The target is a PIN domain protein from Rickettsia, and the binder is a nanobody of 126 residues. Both are numbered sequentially along the chains shown.

Target sequence: MIGIDTNILVRYLTEDDLVQSVKATELIKKYFGQENSIFINNIVICELVWVLEKGYKYSKEQIIMVLKEIFSTVEFSFENQQILWLSILEYETHKTDFLIF

Starting binder sequence: QVQLQESGGGLVQAGGSLRLSCAASERTASINAMGWFRQGPGKEREFAAAINLFRGRTYYADSVKGRFTISRDNDKNTVYLQMNSLKPDDTAVYYCAAARPIRRGSIRDEDAYLYWGQGTQVTVSS

Predicted starting complex, target first:
Amino acid sequence: MIGIDTNILVRYLTEDDLVQSVKATELIKKYFGQENSIFINNIVICELVWVLEKGYKYSKEQIIMVLKEIFSTVEFSFENQQILWLSILEYETHKTDFLIF
Amino acid sequence: QVQLQESGGGLVQAGGSLRLSCAASERTASINAMGWFRQGPGKEREFAAAINLFRGRTYYADSVKGRFTISRDNDKNTVYLQMNSLKPDDTAVYYCAAARPIRRGSIRDEDAYLYWGQGTQVTVSS
């Protein structure tokens, strides 16, 4: 099991840099089919939301879809899966900034 | 659960143009990317063009760069492939594909795409 940081996750999701995005994709692909093999901590998730919103101008709806897909990715593991899901639902249903409980 | 419907294929003379369309079902909020792949006679299916639907960034195979333009209509959940300066080598079945917000690889890799259309034939005569 490996931990990934916000930069790796951003490069993988956006494919905005040819060299770095290829490296990020290759790293993540090594763990395909391995359940709970890639750890993503709460700080990384919060930083990702901020980067996508402020740096890449994603809409709230797009960020929610990214978060739900991250949550549903079998290779990903989290600090607290139940708390993360509740935090995503709260973000979806209210006009607030993203916050993990 | 996402359905893709292609249109706009046909027969065209070399040097001509065609515009392909691909409409996605009403669940497009779950789609991060749409792309076009093509399979010529006796060849493997290859990447042609894709667009990241969240950012609007476009990606092209070297063989079509400068001649093909991918674009989108966000209101209609539709992407278009404008194909100009067509050559006989562009003859292929063109497939529309769509990927979830977390792709299973690069936007250029067909394995990253979960949803596929049935394909539309483009034939370029000399």

PIN domains are best known as nucleases. Everything said here about structure and binding is computed, and nothing has been measured at the bench.

The modelled site lies mostly on target helices, with a few loop residues at its edge. It mixes greasy residues (L13, L18, V22, M65, V66, I70) with acidic ones (E15, D16, E61, E69, E75). The binder meets it mainly through CDR2 (F54, R55, R57, Y59) and a long CDR3 (R100 to D109). Each variant below is compared with the parent sequence, meaning the best design so far.

## F54→L

Problem: In CDR2, the binder's F54 lies against target residues Y58, Q62 and V66. F54→L swaps its ring for a smaller, still greasy side chain. Is this variant an improvement over the parent sequence for binding the target?

Solution: No, it's predicted to be a large step backward, and the parent stays. The model finds no reliable placement for L54. Leucine keeps the greasiness, so the loss probably reflects the missing aromatic ring.

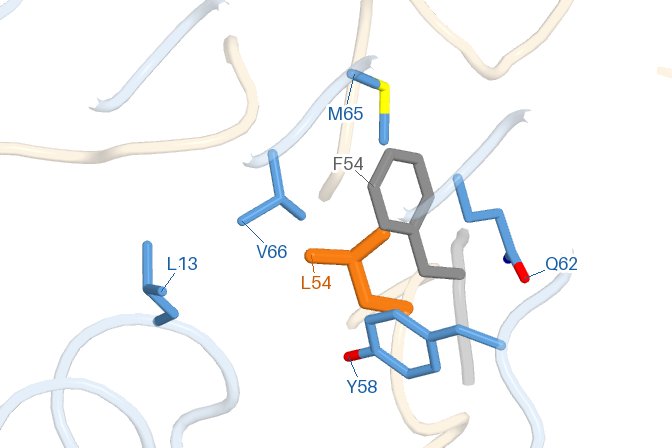
F54→L, with the old side chain in gray, the new one in orange and target residues L13, Y58, Q62, M65 and V66 in blue. Each close-up shows one of several predicted models, with close polar atoms joined by dashes; the text follows the consensus of the predictions, so the two can differ.

## N32→H/P101→Y/S106→T

Problem: N32 in CDR1 only grazes target L13. In CDR3, P101 sits against M65, V66 and E69, while S106 hydrogen-bonds to E15. Real talk: is changing all three bad news for binding?

Solution: Yes, predicted binding suffers badly, and the parent is kept. None of the new side chains gets a trustworthy position. Y101 is much bulkier than proline and may crowd the helix, but the three substitutions can't be told apart.

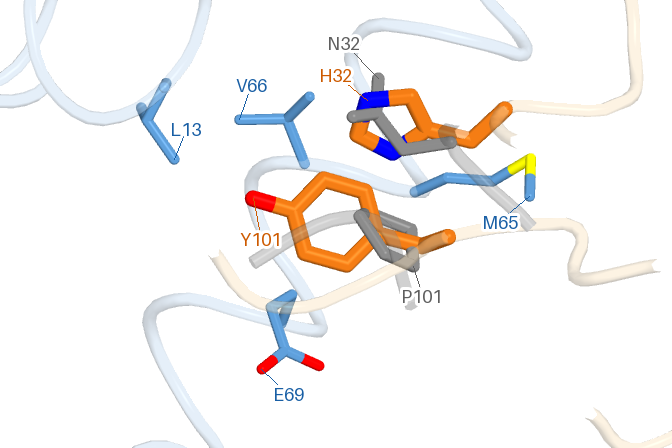
N32→H and P101→Y near target residues L13, M65, V66 and E69.

## R57→Y/P101→K/S106→N

Problem: The side chain of R57 in CDR2 hydrogen-bonds to the backbone of target E15 and D16. P101 covers M65, V66 and E69, and S106 bonds to E15. Might this variant be expected to bind the target more poorly?

Solution: Yes, much poorer binding is expected, so the parent is unchanged. The interface is not confidently modelled. One likely cost is the loss of arginine's positive charge beside two acidic residues.

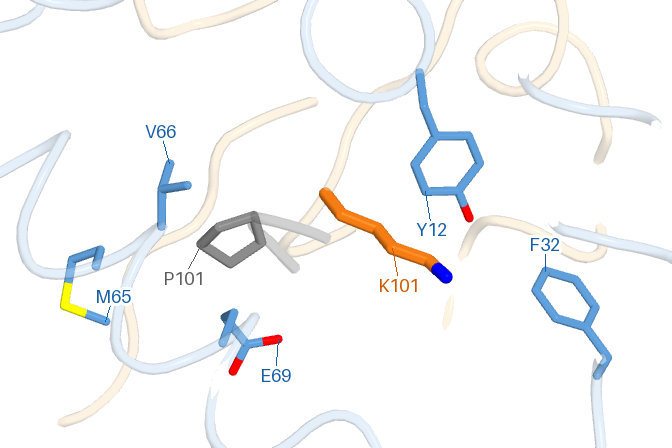
P101→K, with the variant laid onto the earlier design's pose, near target residues Y12, F32, M65, V66 and E69.

## R57→L/G105→Y

Problem: R57 again gives up its bonds to E15 and D16, this time for a greasy leucine. G105 in CDR3, whose backbone hydrogen-bonds to target Y12, gains a large ring. Does the pair help or hurt?

Solution: It hurts, by a wide margin in the prediction, and the parent stands. Neither new residue has a dependable pose. Leucine can't form side-chain hydrogen bonds, which probably matters here, though Y105 may be equally to blame.

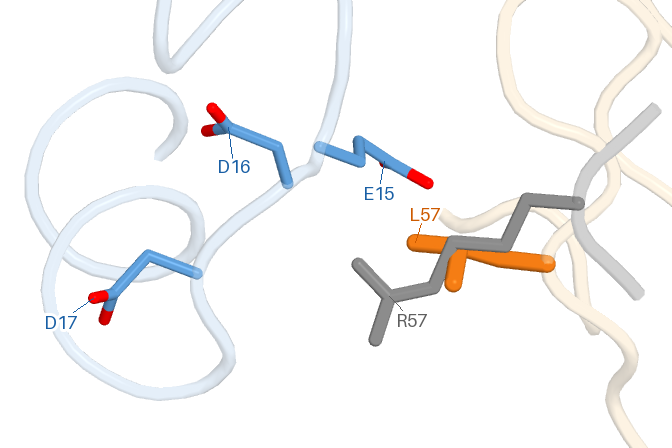
R57→L near target residues E15, D16 and D17.

## L53→V/I102→N

Problem: L53 in CDR2 lightly touches target Q62. I102 in CDR3 is a greasy contact for L13, E69 and I70. How would trimming one and making the other polar change the binder's engagement with the target?

Solution: Predicted engagement is about unchanged, so the parent is retained. The binder does settle differently: V53 now brushes E69, and the backbone of N102 hydrogen-bonds to S72. These contacts don't explain why the two poses come out even.

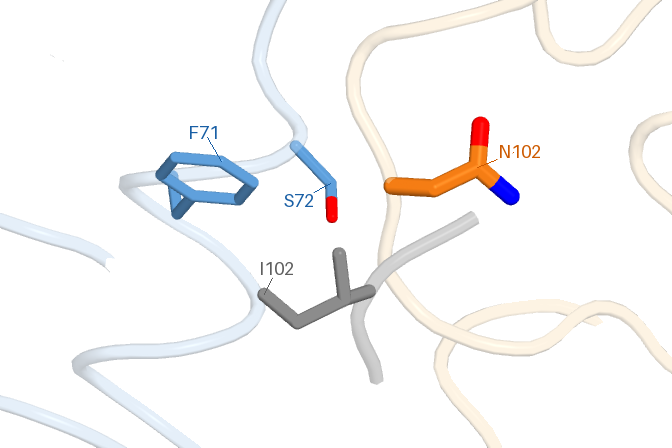
I102→N, with the old binder laid onto the new pose, near target residues F71 and S72.

## S30→L/F54→N/G105→E

Problem: S30 in CDR1 slightly touches target M65. F54 covers Y58, Q62 and V66, and the backbone of G105 bonds to Y12. Could this trio give the binder a tighter hold on the target?

Solution: No, a far looser hold is predicted, and the parent remains. The model can't place the new residues with confidence. Polar N54 is a plausible culprit, being a poor match for greasy V66, but the trio was changed together.

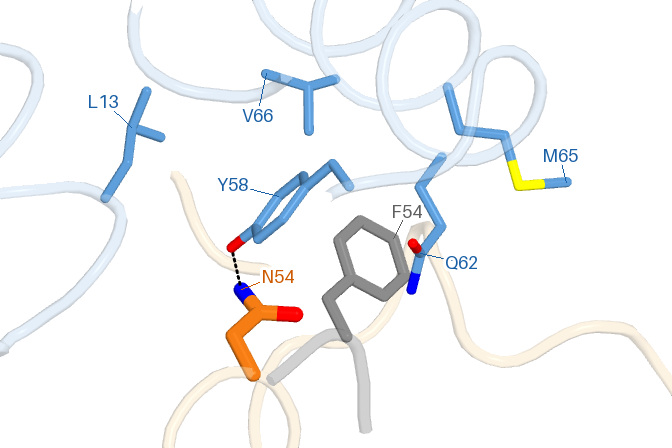
F54→N near target residues L13, Y58, Q62, M65 and V66.

## N32→L

Problem: Here N32, which just grazes target L13, is changed alone, from a polar side chain to a greasy one. Is this variant an improvement over the parent sequence?

Solution: Yes, a plain improvement is predicted, and N32→L is carried forward. L32 still only grazes L13. Elsewhere, I102 moves off L13 and onto F32, T73 and F76, while R55 loses T14 and P101 loses M65. The gain may come from this resettling, since L32's own contact doesn't account for it.

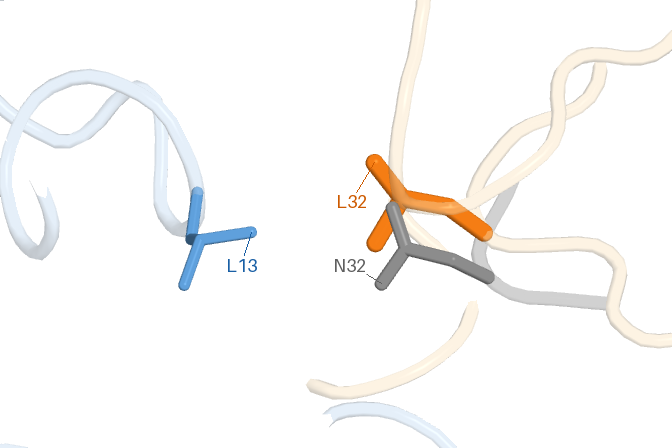
N32→L near target residue L13.

## R57→N/R108→Y

Problem: R57 still bonds to the backbone of target E15 and touches D16. R108, late in CDR3, hardly reaches L18. Is exchanging both arginines bad news for binding?

Solution: Yes, binding is predicted to be worse, and the N32→L parent stays. Y108 now presses on L18 and R100 gains E69, but N57 just skims E15 and D16, and I102 loses F32. Asparagine is shorter and uncharged, which probably explains the weaker grip there.

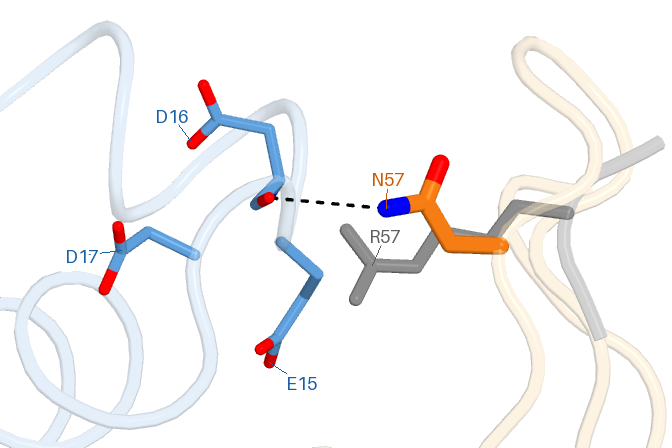
R57→N near target residues E15, D16 and D17.

## I107→L

Problem: I107 in CDR3 rests on target E15 and hydrogen-bonds to it through its backbone. Leucine is the same size and just as greasy. Might this variant be expected to bind more poorly?

Solution: No, predicted binding is similar, and the parent is kept. L107 repeats both contacts with E15, although R103 no longer lies against that residue. Such a like-for-like exchange plausibly changes little.

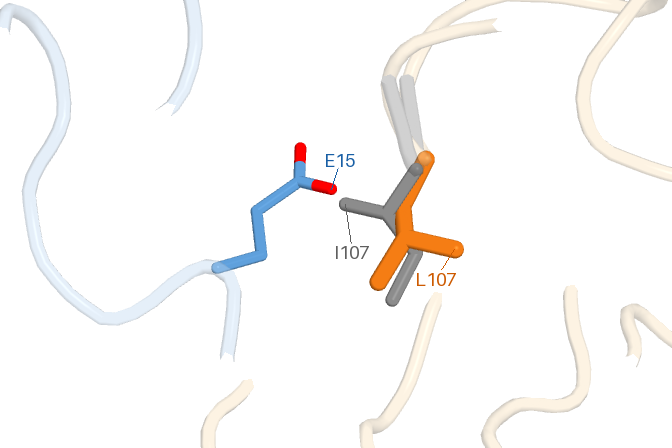
I107→L near target residue E15.

## F54→L/G105→S/I107→K

Problem: In the current parent, F54 touches target Y58, Q62 and M65, and its backbone bonds to Q62. G105 grazes T25, and I107 holds E15. Do these three substitutions help or hurt?

Solution: They hurt, and the predicted drop is large, so the parent stays. The binder shifts: L54 lands on V66 and E69, S105 skims E35 and V74, and K107 has no lasting contact. The lost hold on E15 probably contributes, but no single edit can be blamed.

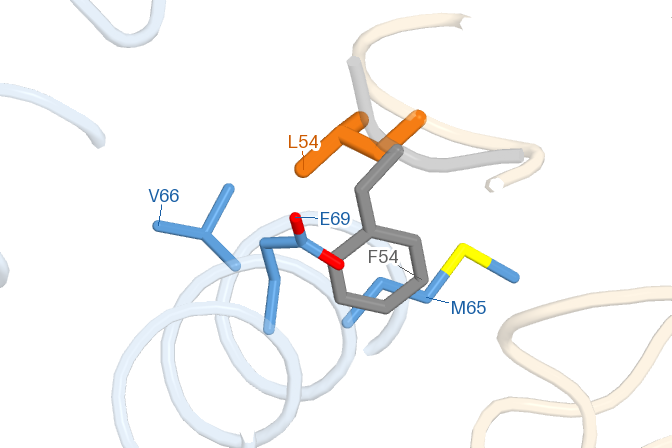
F54→L, with the old binder laid onto the new pose, near target residues M65, V66 and E69.

## F54→I/I107→D

Problem: F54 loses its ring again, now to isoleucine, and I107, beside target E15, becomes acidic. How would this change the binder's engagement with the target?

Solution: It is predicted to weaken engagement severely, and the parent is unchanged. No credible interface emerges. D107 would put a negative charge near E15's own, a likely source of repulsion, and the lost ring may add to it.

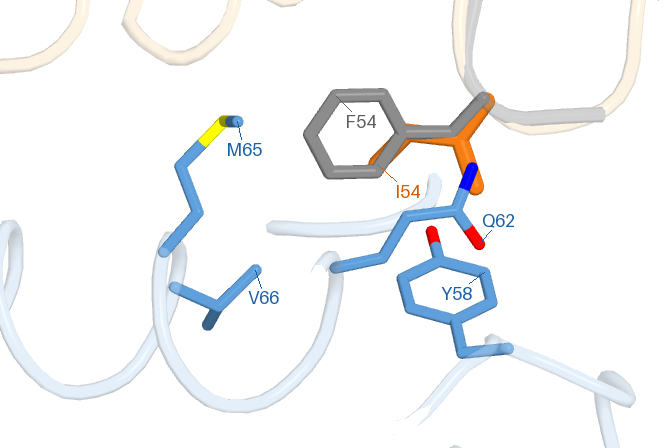
F54→I, with the variant laid onto the earlier design's pose, near target residues Y58, Q62, M65 and V66.

## S30→Y/Y59→N/I107→Y

Problem: S30 lightly touches target M65 and E69. The side chain of Y59 in CDR2 bonds to the backbone of E15, which I107 also holds. Could this variant give a tighter hold?

Solution: No, the hold is predicted to be much looser, and the parent stays. The new side chains have no settled positions to interpret. Two neighbors of E15 change at once, so the cause can't be narrowed down.

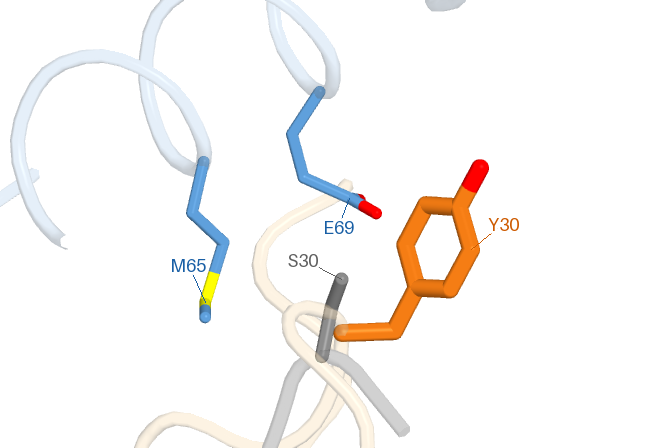
S30→Y, with the variant laid onto the earlier design's pose, near target residues M65 and E69.

## R55→I/S106→I

Problem: R55 in CDR2 lies on target Y56 and Y58. S106 in CDR3 makes light contact with E15, V22 and T25. Both become isoleucine. Is this an improvement over the parent sequence?

Solution: Yes, a large one by prediction, and both substitutions are carried forward. I55 moves to D16, while I106 settles firmly on E15, V22 and T25. This comes despite R57 losing D16 and R103 losing its packing on Y12 and E15. A greasy side chain against V22 probably helps, but the pair was never separated.

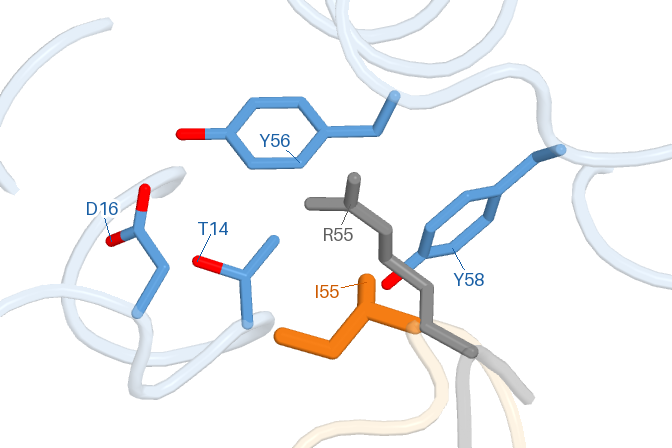
R55→I near target residues T14, D16, Y56 and Y58.

## I102→V/R103→P/I107→L

Problem: I102 covers target F32, E69, T73 and F76. R103 bonds to Y12 and forms a salt bridge with E15, which I107 also holds. Is giving up that charge bad news for binding?

Solution: No, good news: predicted binding rises, and all three substitutions are kept. V102 shifts to Y12, L13 and E69, adding a backbone bond to E69. P103 keeps a backbone bond to Y12 but loses the salt bridge, and L107 holds E15 as before. I107→L was neutral alone in an earlier parent, so the gain may lie with the other two.

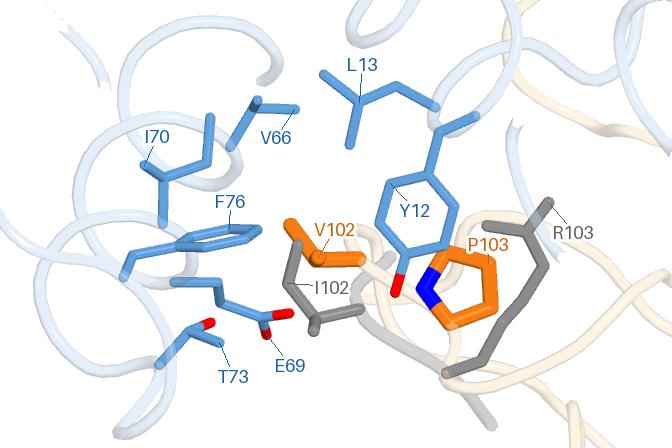
I102→V and R103→P near target residues Y12, L13, V66, E69, I70, T73 and F76.

## S30→V/R104→K/I106→K

Problem: S30 grazes target M65. R104 in CDR3 lies on F32 and forms a salt bridge with E75, and I106 covers E15, V22 and T25. Might this variant be expected to bind more poorly?

Solution: Yes, far poorer binding is expected, and the parent stays. The model offers no firm pose. R104→K preserves the charge, so placing a charged lysine beside V22 at position 106 is a likelier problem, though not an isolated one.

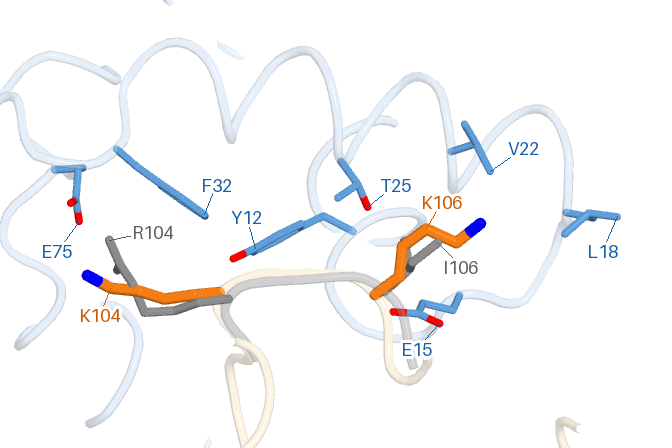
R104→K and I106→K near target residues Y12, E15, L18, V22, T25, F32 and E75.

## P103→W

Problem: P103 now meets target Y12 through a backbone hydrogen bond. Tryptophan would put a large aromatic side chain there. Does it help or hurt?

Solution: It hurts, with a large predicted loss, and the parent is kept. W103 has no convincing placement. Its bulky, rigid ring system probably doesn't fit at this point.

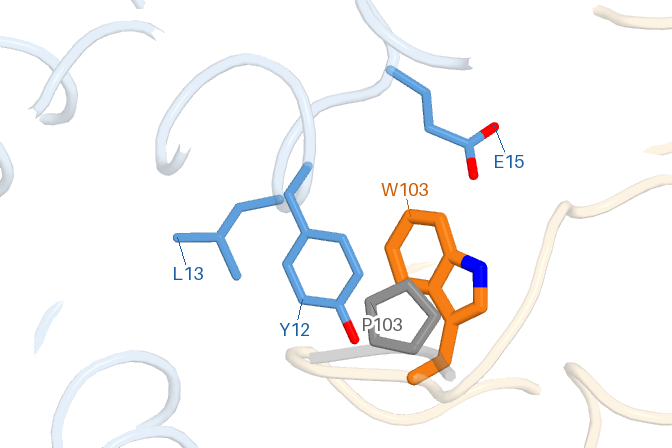
P103→W near target residues Y12, L13 and E15.

## What this target wants from a binder

The best design overall is the I102→V/R103→P/I107→L variant, which also carries N32→L, R55→I and S106→I. It is predicted to bind far better than the starting sequence.

Final binder sequence: QVQLQESGGGLVQAGGSLRLSCAASERTASILAMGWFRQGPGKEREFAAAINLFIGRTYYADSVKGRFTISRDNDKNTVYLQMNSLKPDDTAVYYCAAARPVPRGILRDEDAYLYWGQGTQVTVSS

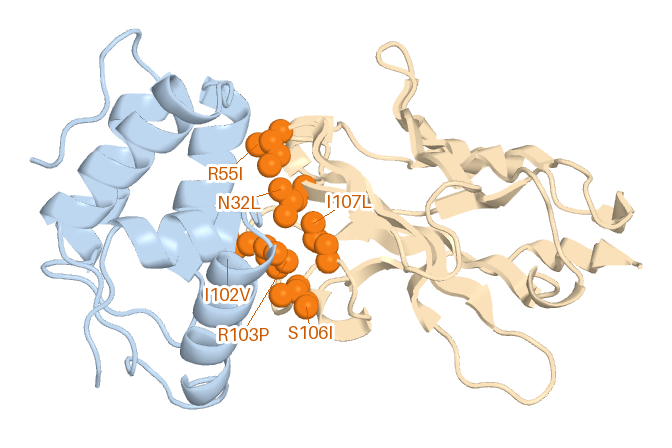
The whole final complex, with the target in pale blue, the binder in pale orange and the side chains that differ from the start as orange spheres.

The predictions favor an aromatic residue at binder position 54, against Y58 and Q62. Leucine fails there alone, and every other replacement fails in company. They also favor arginine at 57, beside E15 and D16: tyrosine, leucine and asparagine all come with losses, though always alongside other edits.

In CDR3, a greasy residue at 106 suits V22 and T25, while threonine, asparagine and lysine appear only in failing combinations. Position 107 accepts isoleucine or leucine next to E15; lysine, aspartate and tyrosine there all accompany large losses. Position 103 accommodates arginine or proline, but not tryptophan. Leucine at 32 helps by itself, for reasons its contacts don't show.

Proline at 101 and glycine at 105 are best left alone, since every variant that changes them does far worse, if never in isolation. R100 and R104 pair with acidic E69 and E75 in the final model, which makes their positive charges worth keeping. Above all, avoid adding negative charge near E15 or bulk where the CDR3 backbone runs close to Y12.